Client: The target is an archaeal HEPN domain-containing protein: MNLNYKKIAIAFLKEAYQDFEAVDILIEHEVFNLSIYHAQQAVEKLLKSCLAIEGEVGIFKHEIFPYFKRVFESKLDQNSLDKLEECVSVLEEEWAKPRYPGWDEIDDTVWTPSEAYTKEDALDRKKRMKKVFEILIEMLKSHYEIEIPQ

The starting design is a 64-residue minibinder: GLDLYNMKDRDDVFYVIVMAAAQAESEEQLERMLQEIKDAVEEIFGGNEAIIEYVDSLMEFFLS

Computed backbone of the complex, before any changes:
């Protein structure tokens, strides 16, 4: 196999930062459901960037944290792992619901993401995204000497 | 190899290119795979200059 893993990791990281930067733009325009979607996407791509640098490419799941934890648990202290798991578990659930209407079985009604998500939801998910980036960018700088995009 | 006819947006294009980079065993093979992807993108997204430029940018990055 031609090992382009560092290039793949950089490419994922650049795309992750595009999603990261979109969160505030969407909150400013009061598009809270899509800001949450992009917060989830930013974190997913950052996790995939980390996995790619270790040669773990081709994971097509939206819920990839168990794979991440097995690969990186030796490079993060327990407090960081616990915080990552807390933040990522909430965000991983946001890959579909922010983009698609759903049926509420309890109320027997259709709900829409643009009406259901609030600014408070978006700020919470932004805070979780930022914590994940803080921890993982530090890990990348400390262990991998990878160039962090602006 | 690659599932080229289910690309629906820019993100799909990105992931297909990433998989080509992960699977290629030589620069020559990667260049052929990326050209195949570009041809498919031009067929599916023809007239969308932004996606075409994105593909060109990624090809340049991965082949550099």

How does it sit on the target?

Consultant: It uses helices 1 and 3. From helix 1, Phe14, Tyr15, Val18 and Ala21 cover the target's Ile8, Ala11 and Phe12, while Met19 and Ala22 reach the target's Val57, Gly58 and Phe60. From helix 3, Phe61 and Phe62 lie against the target's Lys7, Ile8 and Ile10. Target Glu15 forms a salt bridge with binder Arg10 and a hydrogen bond with binder Tyr54. All structures and binding outcomes here are computed predictions, not measurements.

Client: Call the best design so far the reference. What does p.Ala24Tyr/p.Leu30His do to it in round 1?

Consultant: The variant is expected to be a far weaker binder. Ala24, in a loop, and Leu30, in helix 2, only graze the target's N-terminal end, yet the model can no longer place the binder reliably. Tyrosine may crowd that end, or histidine may disturb the binder's own packing.

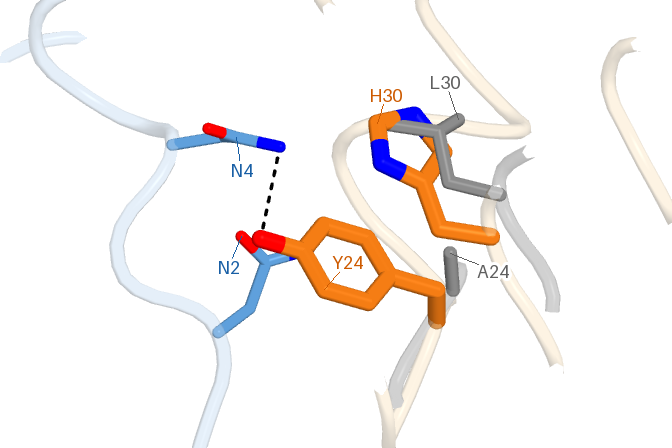
p.Ala24Tyr/p.Leu30His beside target Asn2 and Asn4, with old side chains gray, new ones orange and target residues blue. The close-ups each come from a single predicted structure, whose polar contacts are dashed; the description keeps to bonds found in a majority of the models.

Client: How does p.Ala21Leu/p.Glu25Phe fare in round 2?

Consultant: By the model, it is much less likely to bind. Ala21 rests on target Ile8 and hydrogen-bonds through its backbone to target Asn4, while loop residue Glu25 just brushes target Met1. No dependable arrangement emerges afterward, perhaps because leucine needs more room than this close approach allows.

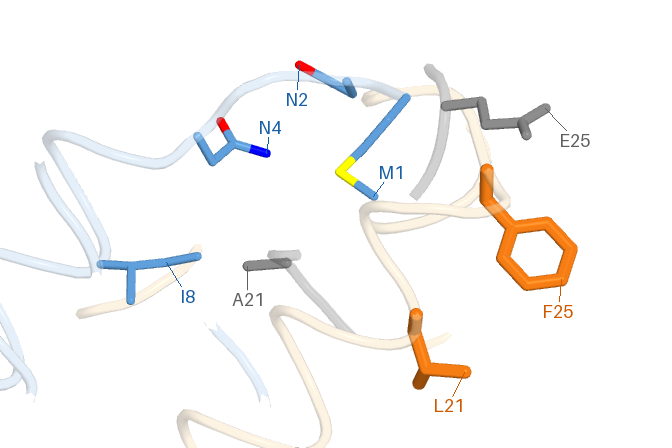
p.Ala21Leu/p.Glu25Phe laid onto the earlier pose, with target Met1, Asn2, Asn4 and Ile8.

Client: And p.Ala22Met/p.Phe62Ser in round 3?

Consultant: A far weaker binder is expected. Ala22 sits against target Val57, and Phe62 against target Lys7 and Ile8, but the variant's placement is uncertain. Serine gives up a broad nonpolar surface and methionine adds bulk, so either could be responsible.

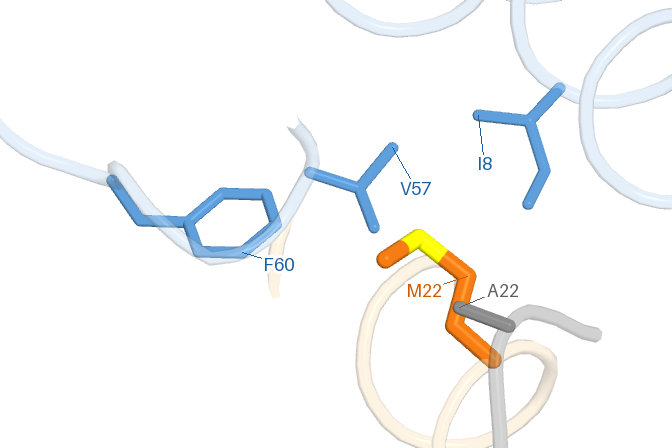
p.Ala22Met with target Ile8, Val57 and Phe60.

Client: Round 4 brings p.Val18Asp/p.Phe61Trp. What happens?

Consultant: Binding becomes much less likely, by the model. Val18 covers target Ile8 and Phe12, and Phe61 leans on target Lys7 and Ile10; with both changed, there is no convincing complex. Burying aspartate's charge on a hydrophobic patch is probably costly, though the larger tryptophan may contribute.

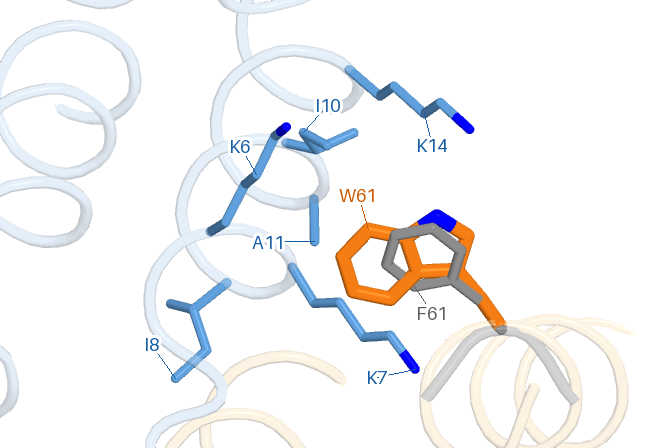
p.Phe61Trp laid onto the earlier pose, with target Lys6, Lys7, Ile8, Ile10, Ala11 and Lys14.

Client: What about p.Glu25Asn/p.Phe62Trp/p.Leu63Asp in round 5?

Consultant: It is expected to be a much weaker binder, with no settled position on the target. Glu25 and Leu63 are marginal contacts, whereas Phe62 both packs against target Lys7 and makes a backbone hydrogen bond to it. Tryptophan may not fit there, or aspartate may destabilize the end of helix 3.

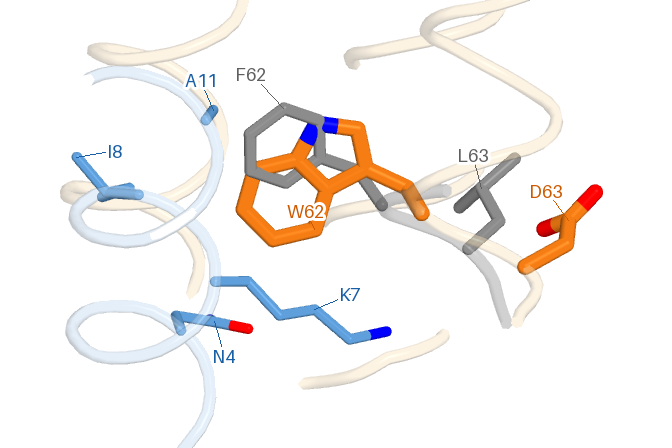
p.Phe62Trp/p.Leu63Asp with target Asn4, Lys7, Ile8 and Ala11.

Client: What comes of p.Val18Ile/p.Tyr54Phe in round 6?

Consultant: This is expected to be a stronger binder, and it becomes the reference. Ile18 keeps valine's contacts with target Ile8 and Phe12, and its extra carbon may fill the space better. Phe54 lacks the hydroxyl that hydrogen-bonds to target Glu15 and rests against that residue instead. Neither mutation is tested alone, so the credit cannot be divided.

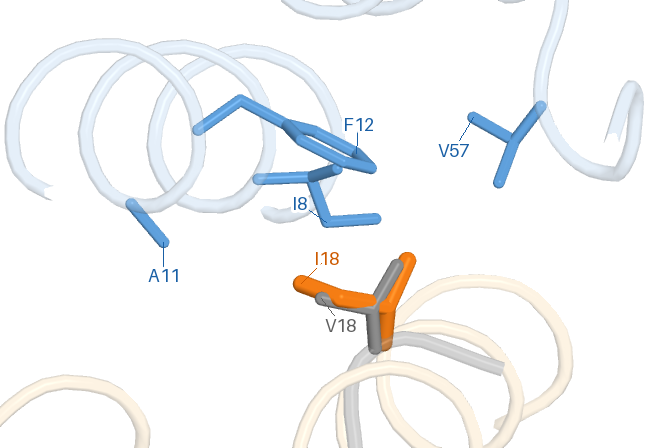
p.Val18Ile with target Ile8, Ala11, Phe12 and Val57.

Client: And round 7, p.Val16Ala/p.Ser26Asp?

Consultant: By the model, it is about as likely to bind as the reference, which stays in place. Neither position 16 in helix 1 nor loop position 26 makes lasting contact with the target, before or after.

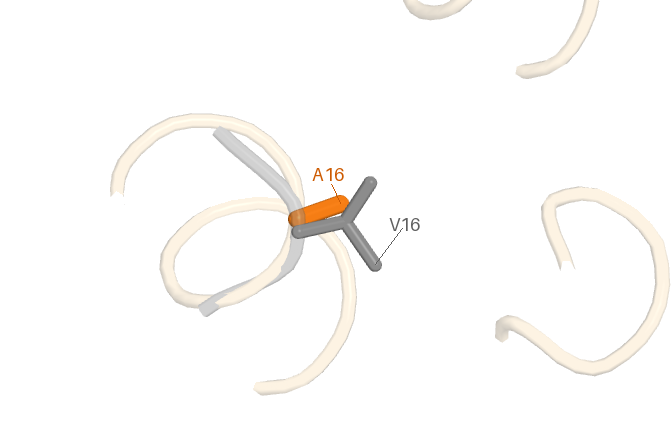
p.Val16Ala, with no target residue near enough to draw.

Client: How does p.Gln23Asp/p.Ala24Phe/p.Ser64Asp do in round 8?

Consultant: The expectation is a far weaker binder. Phe24 gains a contact with target Asn4, but the backbone hydrogen bond from terminal Ser64 to target Lys7 disappears, with Asp64 only skimming that lysine. Position 23 stays off the interface, although aspartate could weaken helix 1 there. An added contact need not mean a better design.

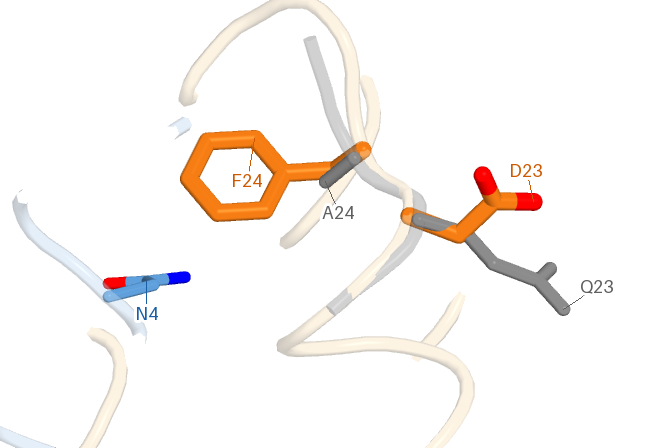
p.Gln23Asp/p.Ala24Phe with target Asn4.

Client: Round 9 is p.Glu25Met/p.Phe61Asp. What is predicted?

Consultant: It is far less likely to bind, by the model, and cannot be positioned with confidence. Glu25 has no regular partner on the target in this reference, so suspicion falls on Phe61. Aspartate would poorly replace a ring lying on target Ile10 and Lys7, despite the lysine's opposite charge.

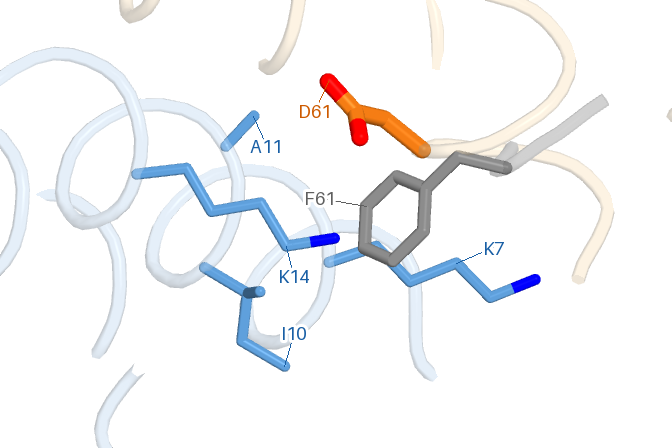
p.Phe61Asp laid onto the earlier pose, with target Lys7, Ile10, Ala11 and Lys14.

Client: What of p.Arg10Gln/p.Ala21Ser, both in helix 1, in round 10?

Consultant: A much weaker binder is expected, and no reliable complex appears. Neutral glutamine cannot reproduce Arg10's salt bridge with target Glu15, and serine would bring a polar hydroxyl to where Ala21 meets target Ile8. Either change might explain the drop.

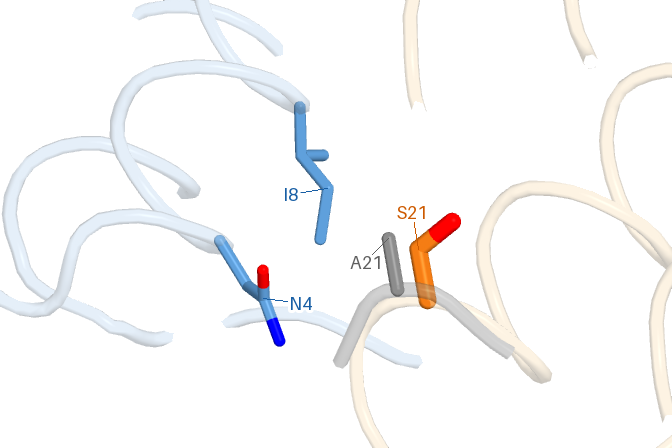
p.Ala21Ser with target Asn4 and Ile8.

Client: And p.Asp11Tyr/p.Phe61Ile in round 11?

Consultant: The model makes it less likely to bind. In helix 1, Asp11 hardly reaches target Tyr37 and Gln41, while Tyr11 lies against target Lys45. Ile61 still meets target Lys7 but trades target Ile10 for Ala11. A branched nonpolar side chain may be only a partial substitute for the ring, though the tyrosine's share is unknown.

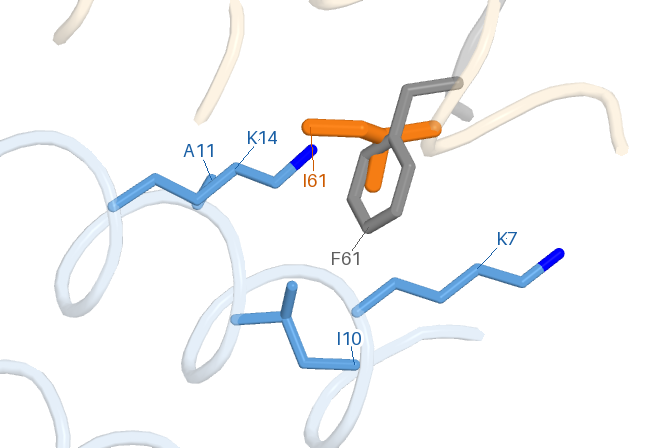
p.Phe61Ile with target Lys7, Ile10, Ala11 and Lys14.

Client: What does p.Gly1His/p.Leu2Ser/p.Val16Ala do in round 12?

Consultant: It is more likely to bind, by the model, and all three mutations join the reference. None of these positions, in the opening loop and helix 1, holds a target contact before or after. Elsewhere, binder Phe61 gains a backbone hydrogen bond to target Lys7, but the contacts do not explain how the mutations help.

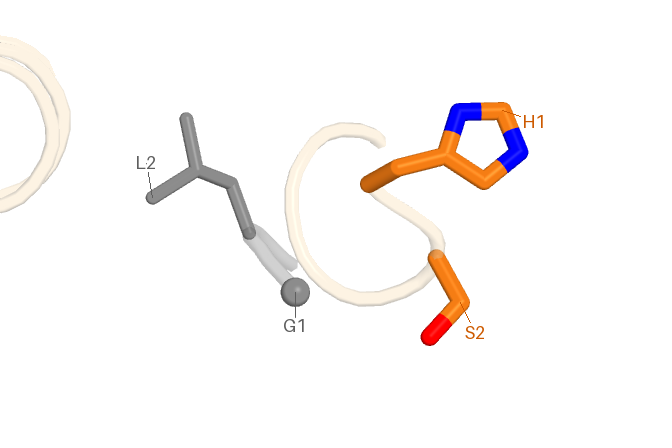
p.Gly1His/p.Leu2Ser with the old binder laid onto the new pose and no target residue close enough to draw.

Client: How about p.Ile18Phe/p.Phe62Asp in round 13?

Consultant: That variant is expected to be a far weaker binder, and its placement is unresolved. Phenylalanine may be too large where Ile18 meets target Ile8 and Phe12. Aspartate, meanwhile, removes the ring that covers target Lys7, Ile8 and Ala11.

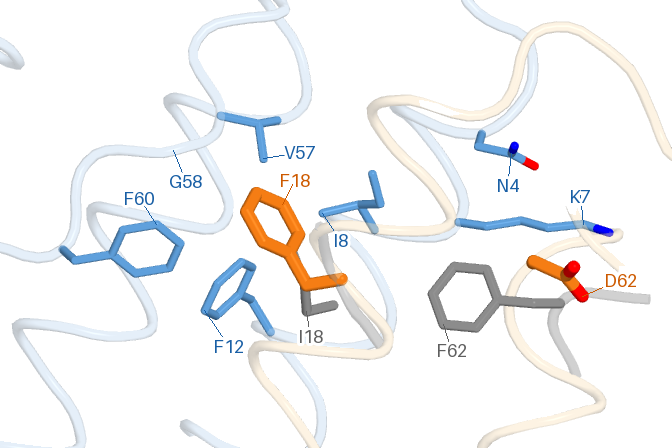
p.Ile18Phe/p.Phe62Asp laid onto the earlier pose, with target residues including Lys7, Ile8, Phe12 and Val57.

Client: Round 14 has p.Tyr15Asp/p.Phe45Met. How does it compare?

Consultant: A stronger binder is expected, so both mutations carry forward. Tyr15 touches target Phe12 and Phe60 and hydrogen-bonds to target Lys48, whereas Asp15 keeps no lasting contact. Position 45, in helix 2, is off the interface either way. Lost contacts do not account for a gain; possibly the tyrosine fits awkwardly, or methionine suits the binder's fold.

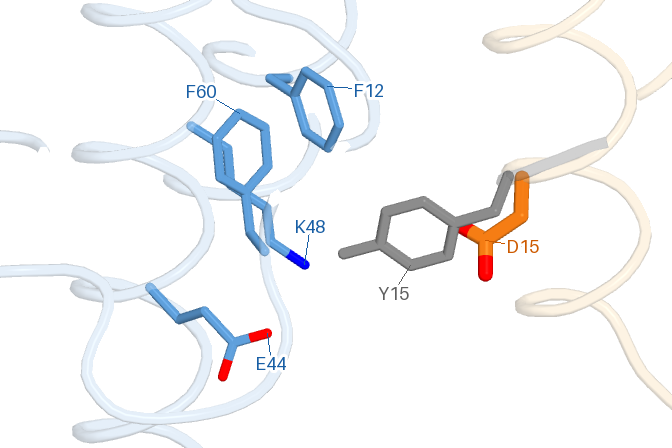
p.Tyr15Asp with target Phe12, Glu44, Lys48 and Phe60.

Client: And p.Ala21Gly/p.Phe61Trp in round 15?

Consultant: By the model, binding is far less likely, with no trustworthy arrangement. Glycine removes the methyl group resting on target Ile8 and tends to loosen helices. Tryptophan may overfill Phe61's place beside target Lys7 and Ile10, but as in round 4, its effect is not isolated.

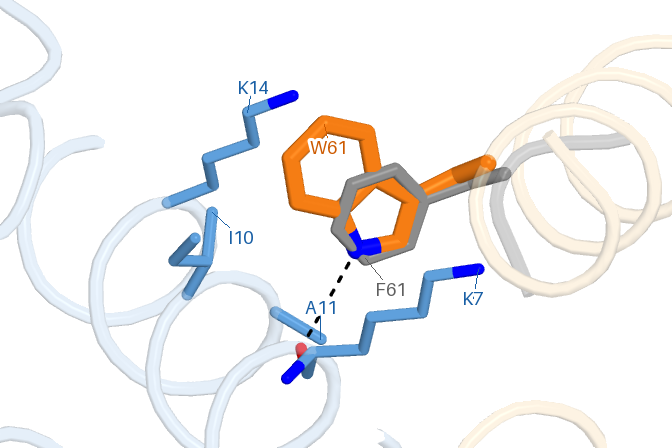
p.Phe61Trp with target Lys7, Ile10, Ala11 and Lys14.

Client: What follows from p.Phe14Thr/p.Ala21Ser in round 16?

Consultant: It is expected to be a much weaker binder, and the model finds no clear way to seat it. Phe14 spans target Ala11, Phe12 and Glu15, probably too wide a surface for threonine. Serine beside target Ile8 also features in round 10, so it may share the blame.

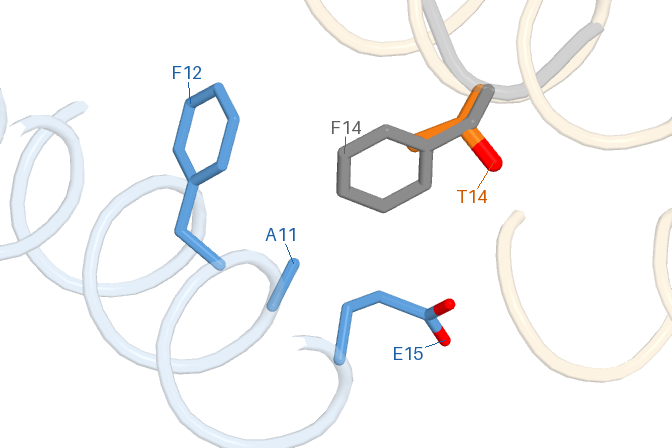
p.Phe14Thr laid onto the earlier pose, with target Ala11, Phe12 and Glu15.

Client: How does p.Ala24His/p.Leu63Ile fare in round 17?

Consultant: It is much less likely to bind, by the model. His24 just brushes target Asn4, as alanine does, and position 63 has no persistent contact. Binder Arg10 even gains a hydrogen bond to target Gln18, and binder Asp11 a salt bridge with target Lys45. The contacts leave this drop unexplained.

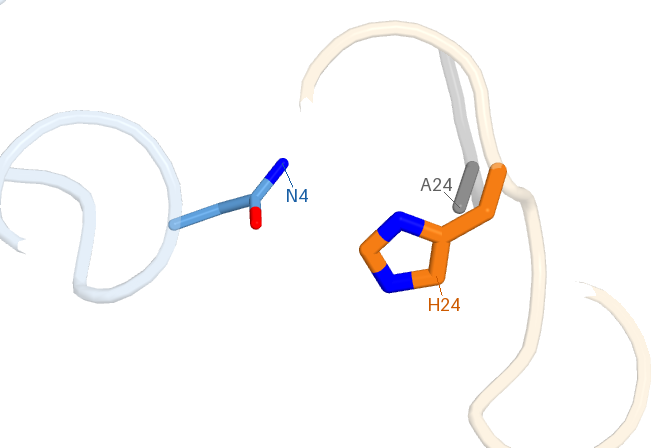
p.Ala24His with target Asn4.

Client: Which design is best overall?

Consultant: The reference from round 14, which carries p.Gly1His/p.Leu2Ser/p.Tyr15Asp/p.Val16Ala/p.Val18Ile/p.Phe45Met/p.Tyr54Phe. It is expected to be a far stronger binder than the starting design, and its interface is predicted with confidence.

Its sequence is: HSDLYNMKDRDDVFDAIIMAAAQAESEEQLERMLQEIKDAVEEIMGGNEAIIEFVDSLMEFFLS

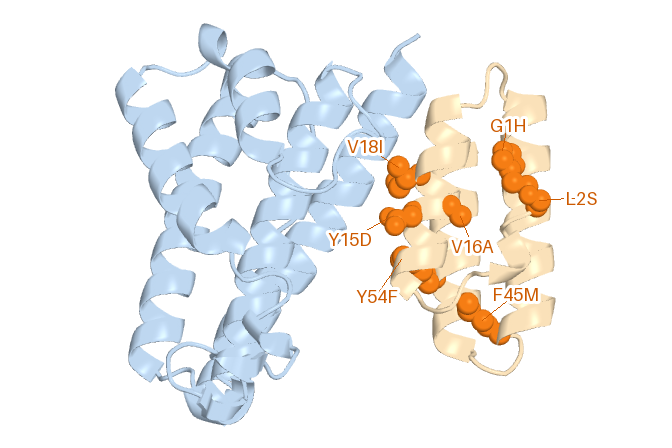
The whole final complex, with the target pale blue, the binder pale orange and side chains that differ from the start as orange spheres.

Client: So what does this target want from a binder?

Consultant: The predictions favor a closely fitted nonpolar face over the target helix bearing Ile8, Ala11 and Phe12. On the binder, that means phenylalanine at 14, 61 and 62, a medium branched side chain such as isoleucine at 18, and alanine at 21 and 22, against target Ile8 and Val57. Around this patch, binder Arg10 pairs with target Glu15, binder Phe54 rests on the same glutamate, and backbone hydrogen bonds hold target Asn4 and Lys7.

They disfavor designs with aspartate or phenylalanine at binder position 18, replacements for the rings at 14, 61 or 62, loss of Arg10's charge, or bulky residues at 22 or 24. At 21, larger, smaller and more polar substitutes all accompany large predicted losses. Since every round combines mutations, these preferences are inferences, but together they favor keeping charge and excess bulk out of the central patch and changing it only conservatively.